The binder covered a largely hydrophobic surface of UPF0434 protein CC117_29910, formed by a helix near the N terminus, the loop following it and a second loop further along the chain. All structures and binding outcomes described here were computed, and none was measured.

Target sequence: MSLDPLLLEILACPCPDHAPLREETLDGAPVLVCESCGLAFPVRDDIPVMLLDEAKPFPAPAGSAS

Starting minibinder, 80 residues: SRYIATLYRERGGVVEILAEFDIASESHLEILARYMVKNYLRDLSETDVLNGLIEARRTLGRRRFRHDGNDLIWVEFQPQ

Modelled complex:
Amino acid sequence: MSLDPLLLEILACPCPDHAPLREETLDGAPVLVCESCGLAFPVRDDIPVMLLDEAKPFPAPAGSAS
Amino acid sequence: SRYIATLYRERGGVVEILAEFDIASESHLEILARYMVKNYLRDLSETDVLNGLIEARRTLGRRRFRHDGNDLIWVEFQPQ
């Protein structure tokens, strides 16, 4: 998957913080992970699905948890 | 001022959110317009879409762009 980096800069998580998102892989599929709430939003057909009902927690390495 | 732009699709009375965007400048609207044309509104001009986004942000109104068949695509802005 290759989303436009400029698009990533303006995409906002629907959480109250409207935090930026970063591109990650979950179960071999592309996702966008909110830097505030840690939810992973699916990317379907190169289009981000920015719905809280579709999101799931993104597992973090132990050293990045606070 | 900062705004949240929400992109919707309505199909057969069912409304879906396609994406949300954090808009702080007109250059962000240019990026949004390009994204919308590329992925949803391929038959529209980027300039026409951008102008609609500028008006929607200015008025805080809902701006309908176009539907493909029975689909209706629109954007709504909310101030942060």

The binder's second strand made backbone hydrogen bonds with target Ile10 and Ala12, while its first helix lay across target Leu6, Leu7, Ile10, Ile47 and Pro48. Each mutant was built on the best design so far, and its changes were carried forward only where stated.

## Mutant 1

Binder leucine 18, a second-strand residue that grazed target Pro48 and Met50, was changed to phenylalanine. The complex was predicted to form about as readily as before. Phe18 rested against target Ile47 and made a backbone hydrogen bond with Met50, but these contacts brought no evident advantage.

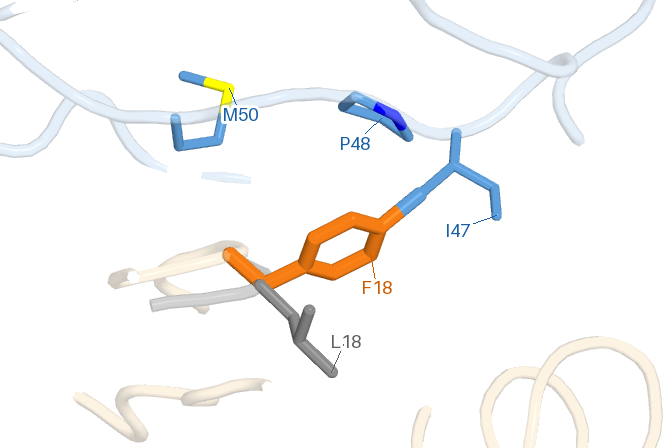
Leucine 18 to phenylalanine, with the old side chain in gray, the new one in orange and target Ile47, Pro48 and Met50 in blue. Each close-up shows one of several predicted models, with close polar atoms joined by dashes; only those that persist from model to model count as bonds in the text.

## Mutant 2

Binder phenylalanine 21, in the second strand, was changed to tyrosine, and isoleucine 31, in the first helix, to methionine. Both had contacted target Leu7 and Ile10, with Phe21 also reaching Leu11 and Ile31 reaching Leu6. If tested, this mutant was expected to come out behind the starting design. It could not be placed reliably on the target. Burying a hydroxyl among aliphatic side chains may have been costly, although neither change was isolated.

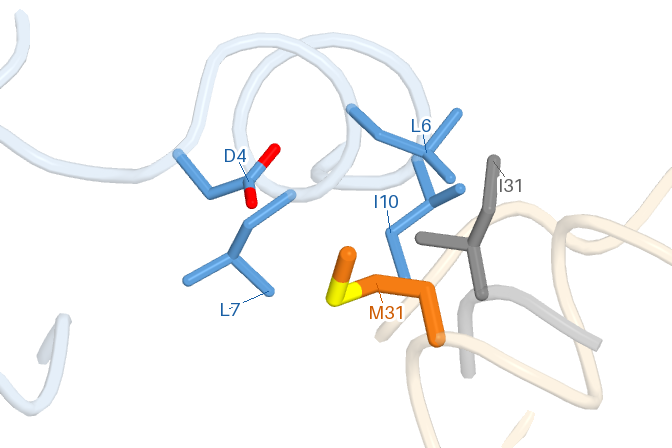
Isoleucine 31 to methionine, with target Asp4, Leu6, Leu7 and Ile10.

## Mutant 3

Binder phenylalanine 21 was changed to arginine, and leucine 32 to alanine. The ring had lain against target Leu7, Ile10 and Leu11, whereas the helical leucine only brushed Ile10. The pair underperformed the starting design in the prediction. No dependable binding geometry emerged, plausibly because a charged group suited this hydrophobic patch poorly.

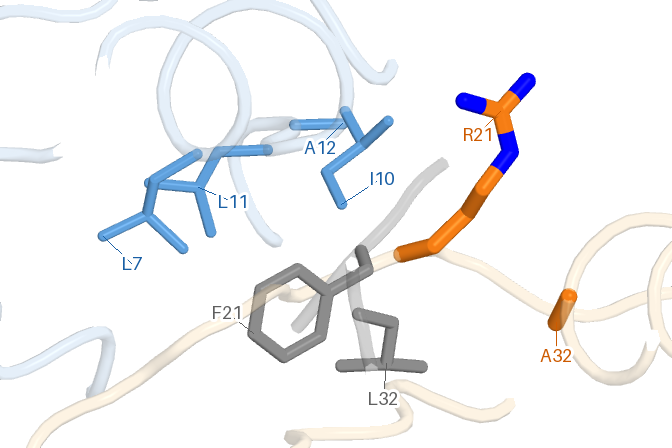
Phenylalanine 21 to arginine and leucine 32 to alanine, with target Leu7, Ile10, Leu11 and Ala12.

## Mutant 4

Binder isoleucine 17, in the second strand, was changed to arginine, and leucine 32 to phenylalanine. The former had lightly touched target Met50 and Leu51, and the latter Ile10. Afterwards, the binder was predicted to hold on about as tightly as the starting design. Arg17 lay against target Pro14 and hydrogen-bonded to its backbone, binder Tyr35 bonded to the backbone of target Pro48, and Phe32 found no lasting partner. The new bonds may only have repaid the cost of displacing water.

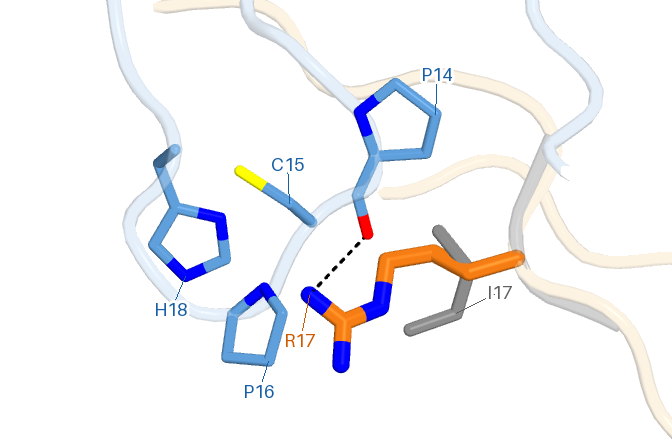
Isoleucine 17 to arginine near target Pro14 and His18, with the old binder superimposed on the new pose.

## Mutant 5

Binder phenylalanine 21 was changed to arginine, and isoleucine 31 to tyrosine. Together, the old residues had covered target Leu6, Leu7, Ile10 and Leu11. The computed verdict was detrimental. The binder's placement was uncertain, but making both residues more polar probably weakened the match to the target helix.

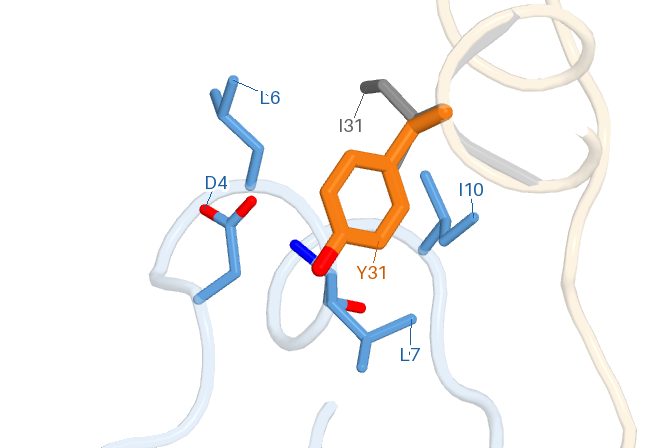
Isoleucine 31 to tyrosine near target Leu6, Leu7 and Ile10, with the mutant superimposed on the earlier pose.

## Mutant 6

Binder glutamate 20 was changed to phenylalanine, and phenylalanine 21 to leucine. Glu20 had touched target Pro14 and paired with the backbone of Ala12, while Phe21 met Leu7, Ile10 and Leu11. The modelled complex formed about as readily as the starting one. Phe20 kept the backbone bond and lay against target Ala12 and His18, but Leu21 did not reach target Leu7, and binder Ile31 lost target Ile10. Gains and losses may have cancelled.

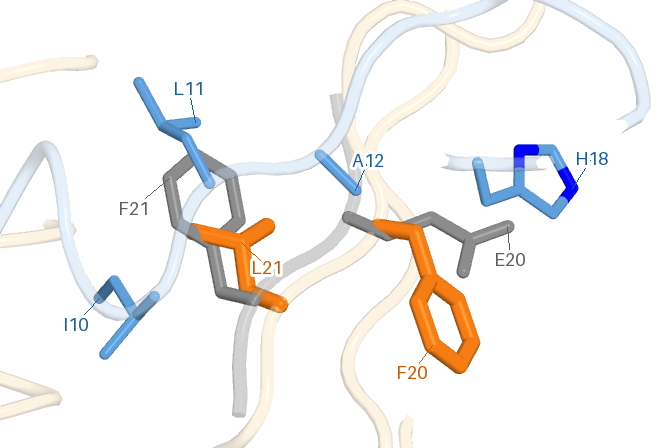
Glutamate 20 to phenylalanine and phenylalanine 21 to leucine, with target Ile10, Leu11, Ala12 and His18.

## Mutant 7

Binder aspartate 22, a second-strand residue that shared a backbone hydrogen bond with target Ile10, was changed to arginine. The mutant was expected to come out ahead of the starting design and was carried forward. Arg22 kept that bond and added others to the backbone of target Glu9 and His18. Its longer reach, or the removal of a negative charge near backbone carbonyls, probably helped.

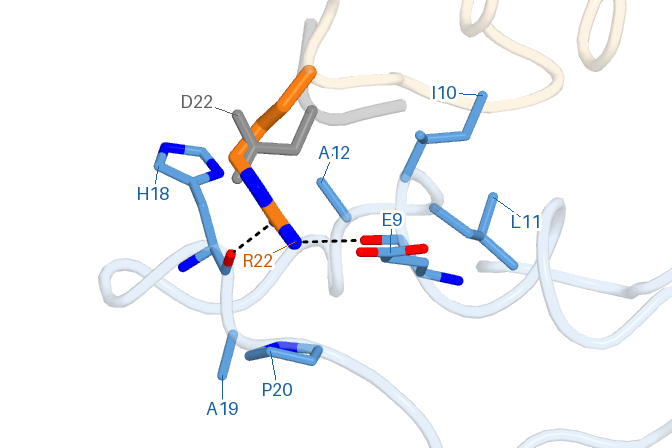
Aspartate 22 to arginine, with target Glu9, Ile10, Ala12 and His18.

## Mutant 8

Binder glutamate 20, paired with the backbone of target Ala12, was changed to valine, and leucine 32, in marginal contact with target Ile10, to proline. This combination was predicted to outperform the best design so far and was retained.

Val20 kept the backbone bond and nestled against target Ala12, Pro14 and His18, while Pro32 met target Ile10. Binder Tyr35 bonded to the backbone of target Pro48, and binder Lys38 replaced Tyr40 against target Ile47. Binder Phe21 and His28 lost target Leu7 and Ile10, respectively, and binder Glu16 approached the like-charged target Asp53. Valine's hydrophobicity and preference for strands offered one explanation, but neither change could be credited alone.

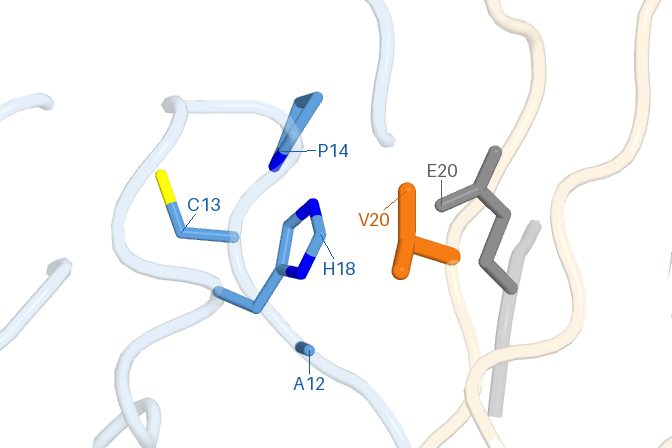
Glutamate 20 to valine, with target Ala12, Cys13, Pro14 and His18.

## Mutant 9

Binder arginine 22 was changed to methionine, and proline 32 to alanine. Arg22 had touched target Ala12 and bonded to the backbone of Glu9, Ile10, Leu11 and His18, and Pro32 had rested on Ile10. The modelled binder held on more tightly than the best design so far, and both changes were kept.

Met22 preserved the backbone bond to target Ile10 and the contact with Ala12. Ala32 scarcely reached target Ile10, but binder His28 regained it. Arginine's side-chain bonds thus appeared dispensable. Methionine may have been easier to bury, or alanine may have restored a more regular helix.

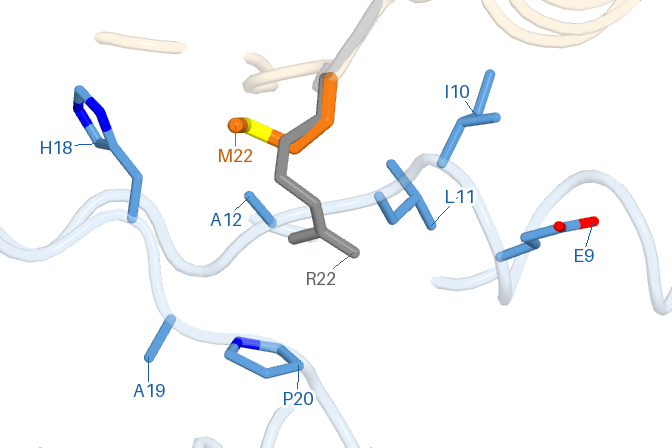
Arginine 22 to methionine, with target Glu9, Ile10, Leu11, Ala12 and His18.

## Mutant 10

Binder leucine 18, which now skimmed target Met50 and Leu51, was changed to threonine. The change was computed to be strongly detrimental. Thr18 lay against target Leu51, and binder Val20 lost target Pro14. These small shifts hardly explained so large an effect. Since phenylalanine had been tolerated earlier, a sizeable nonpolar residue here may have supported the strand.

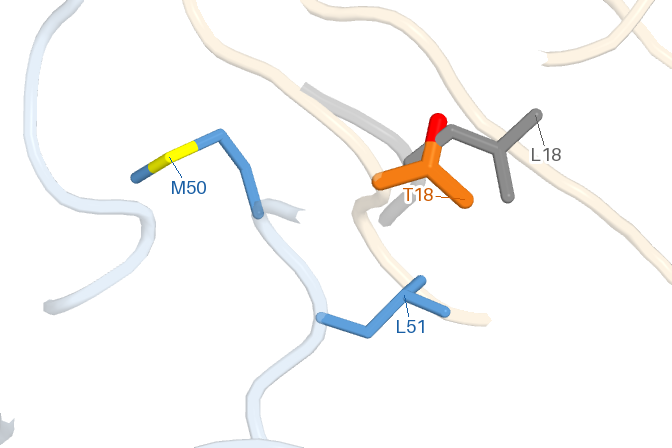
Leucine 18 to threonine, with target Met50 and Leu51.

## Mutant 11

Binder isoleucine 31 and tyrosine 35, both in the first helix, were changed to tryptophan. Ile31 had covered target Leu6, Leu7 and Ile10, and Tyr35 had contacted Leu7, Ile47 and Pro48, bonding to the proline's backbone. The complex was predicted to form far less readily than with the best design so far. Trp31 kept its neighbours, added target Leu11 and hydrogen-bonded to Asp4, but Trp35 only grazed target Leu11 and Pro48. Losing the tyrosine's interactions probably outweighed any gain.

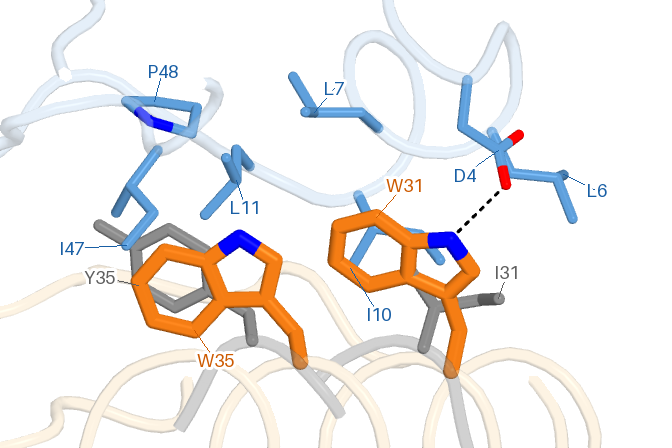
Isoleucine 31 and tyrosine 35 to tryptophan, with target Asp4, Leu7, Ile10, Leu11 and Pro48.

## Mutant 12

Binder leucine 18 was changed to tyrosine, and phenylalanine 21 to methionine. The leucine had brushed target Met50 and Leu51, and the ring had lain on Ile10 and Leu11. The mutant was expected to fall far behind the best design so far. Tyr18 met target Leu51, Met21 kept only target Ile10, and binder Tyr35 picked up target Leu11. Binder Val20 again lost target Pro14, so a more polar residue 18 may have unsettled the strand, although reduced packing at 21 could also have contributed.

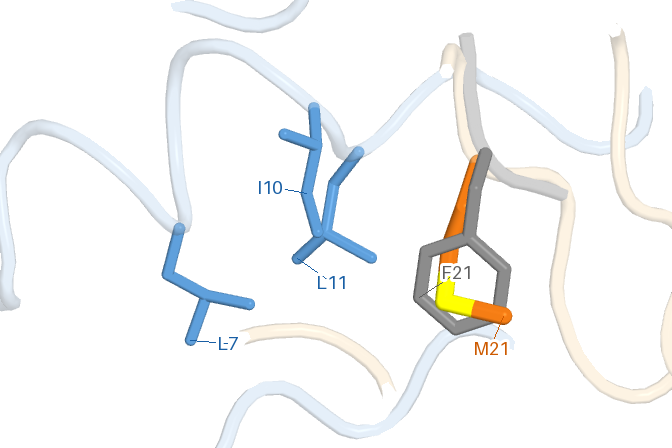
Phenylalanine 21 to methionine, with target Leu7, Ile10 and Leu11.

## Mutant 13

In the binder's first helix, histidine 28 was changed to phenylalanine, and tyrosine 35 to leucine. His28 had touched target Ile10, while Tyr35 bridged Leu7, Ile47 and Pro48. In the prediction, the pair greatly underperformed the best design so far. No reliable complex was obtained, so loss of the tyrosine bridge remained only a possible cause.

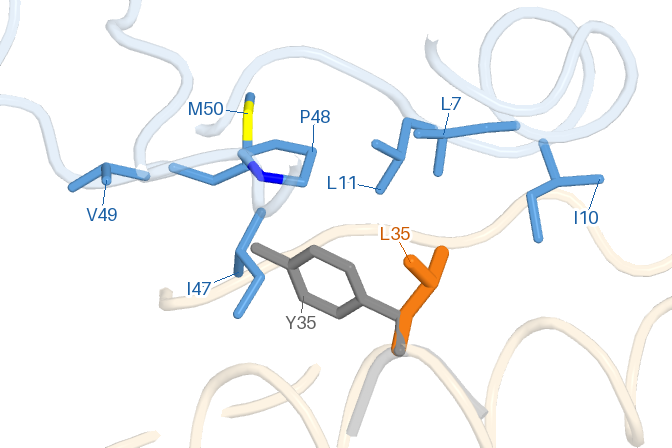
Tyrosine 35 to leucine, with target Leu7, Ile47 and Pro48.

## Mutant 14

Binder glutamate 16, in the second strand near target Asp53, was changed to proline, and tyrosine 35, against target Leu7, Ile47 and Pro48, to phenylalanine. The binder was predicted to hold on far more loosely than the best design so far. Pro16 just reached target Leu51. Phe35 kept target Leu7 and Pro48 but lacked the hydrogen bond, and both it and binder Lys38 lost target Ile47. The missing hydroxyl, or a proline distorting the strand, may have outweighed any relief of charge repulsion.

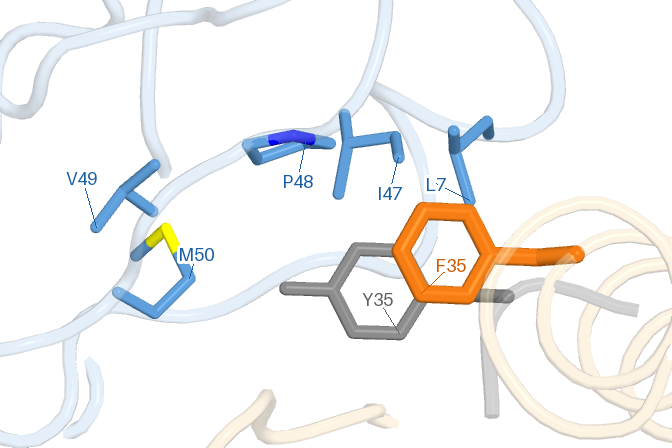
Tyrosine 35 to phenylalanine, with target Leu7, Ile47 and Pro48.

## Mutant 15

Binder isoleucine 31, on target Leu6, Leu7 and Ile10, was changed to methionine, and tyrosine 35, on target Leu7, Ile47 and Pro48, to histidine. The calculation judged the pair detrimental. Met31 kept its contacts and added target Asp4, whereas His35 retained Leu7 and Pro48 without the Ile47 contact or the hydrogen bond. The smaller ring probably lacked tyrosine's reach.

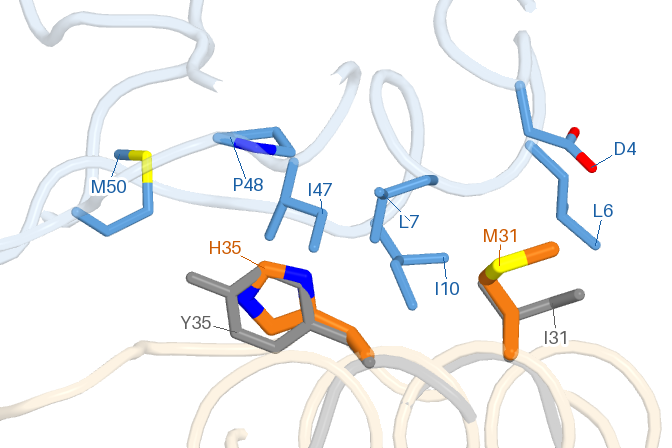
Isoleucine 31 to methionine and tyrosine 35 to histidine, with target Asp4, Leu7, Ile10, Ile47 and Pro48.

## Mutant 16

Binder isoleucine 4, a first-strand residue against target His18, was changed to valine, and histidine 28, against target Ile10, to aspartate. The complex was expected to form about as readily as with the best design so far. Val4 made only slight contact with target His18, and Asp28 still met Ile10, suggesting that both positions were tolerant.

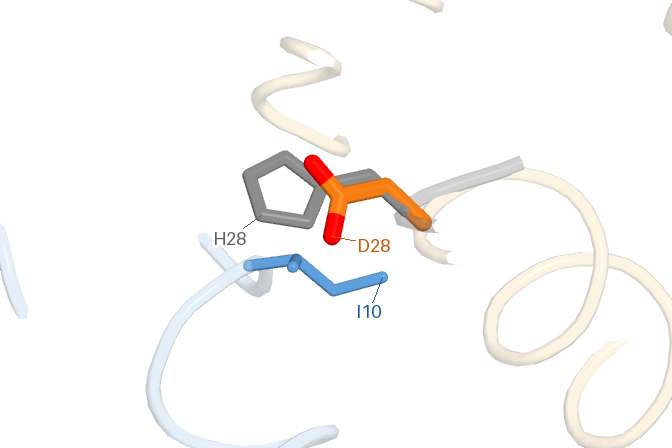
Histidine 28 to aspartate, with target Ile10.

## Final design and target preferences

Mutant 9 was the best design overall and was predicted to bind far better than the start. It carried glutamate 20 to valine, aspartate 22 to methionine and leucine 32 to alanine.

Final sequence: SRYIATLYRERGGVVEILAVFMIASESHLEIAARYMVKNYLRDLSETDVLNGLIEARRTLGRRRFRHDGNDLIWVEFQPQ

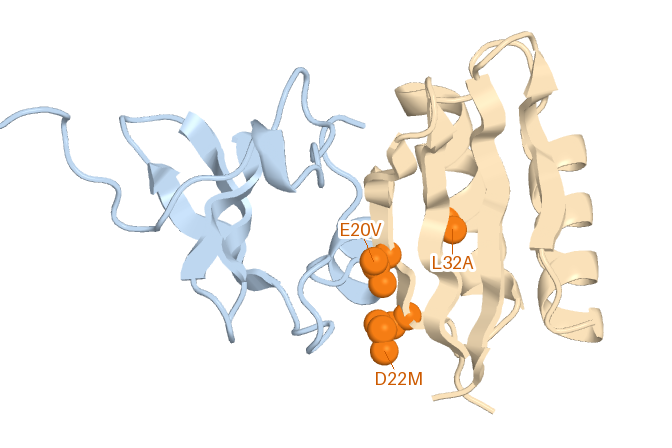
The final complex, with the target in pale blue, the binder in pale orange and side chains differing from the start as orange spheres.

The predictions favored a binder strand paired with the backbone of target Ile10 and Ala12 and bearing nonpolar side chains: valine at 20 against target Ala12, Pro14 and His18, phenylalanine at 21 against Ile10 and Leu11, and methionine at 22 against Ala12. On the binder helix, they favored isoleucine at 31 over target Leu6, Leu7 and Ile10, alanine at 32, and tyrosine at 35, which spanned target Leu7, Ile47 and Pro48 while bonding to the loop's backbone.

They disfavored threonine at binder position 18, despite leucine's sparse contacts there, and mutants carrying arginine, tyrosine or methionine at 21 or any tested replacement at 31 or 35. Apart from the single changes at 18 and 22, these preferences were inferred from paired changes.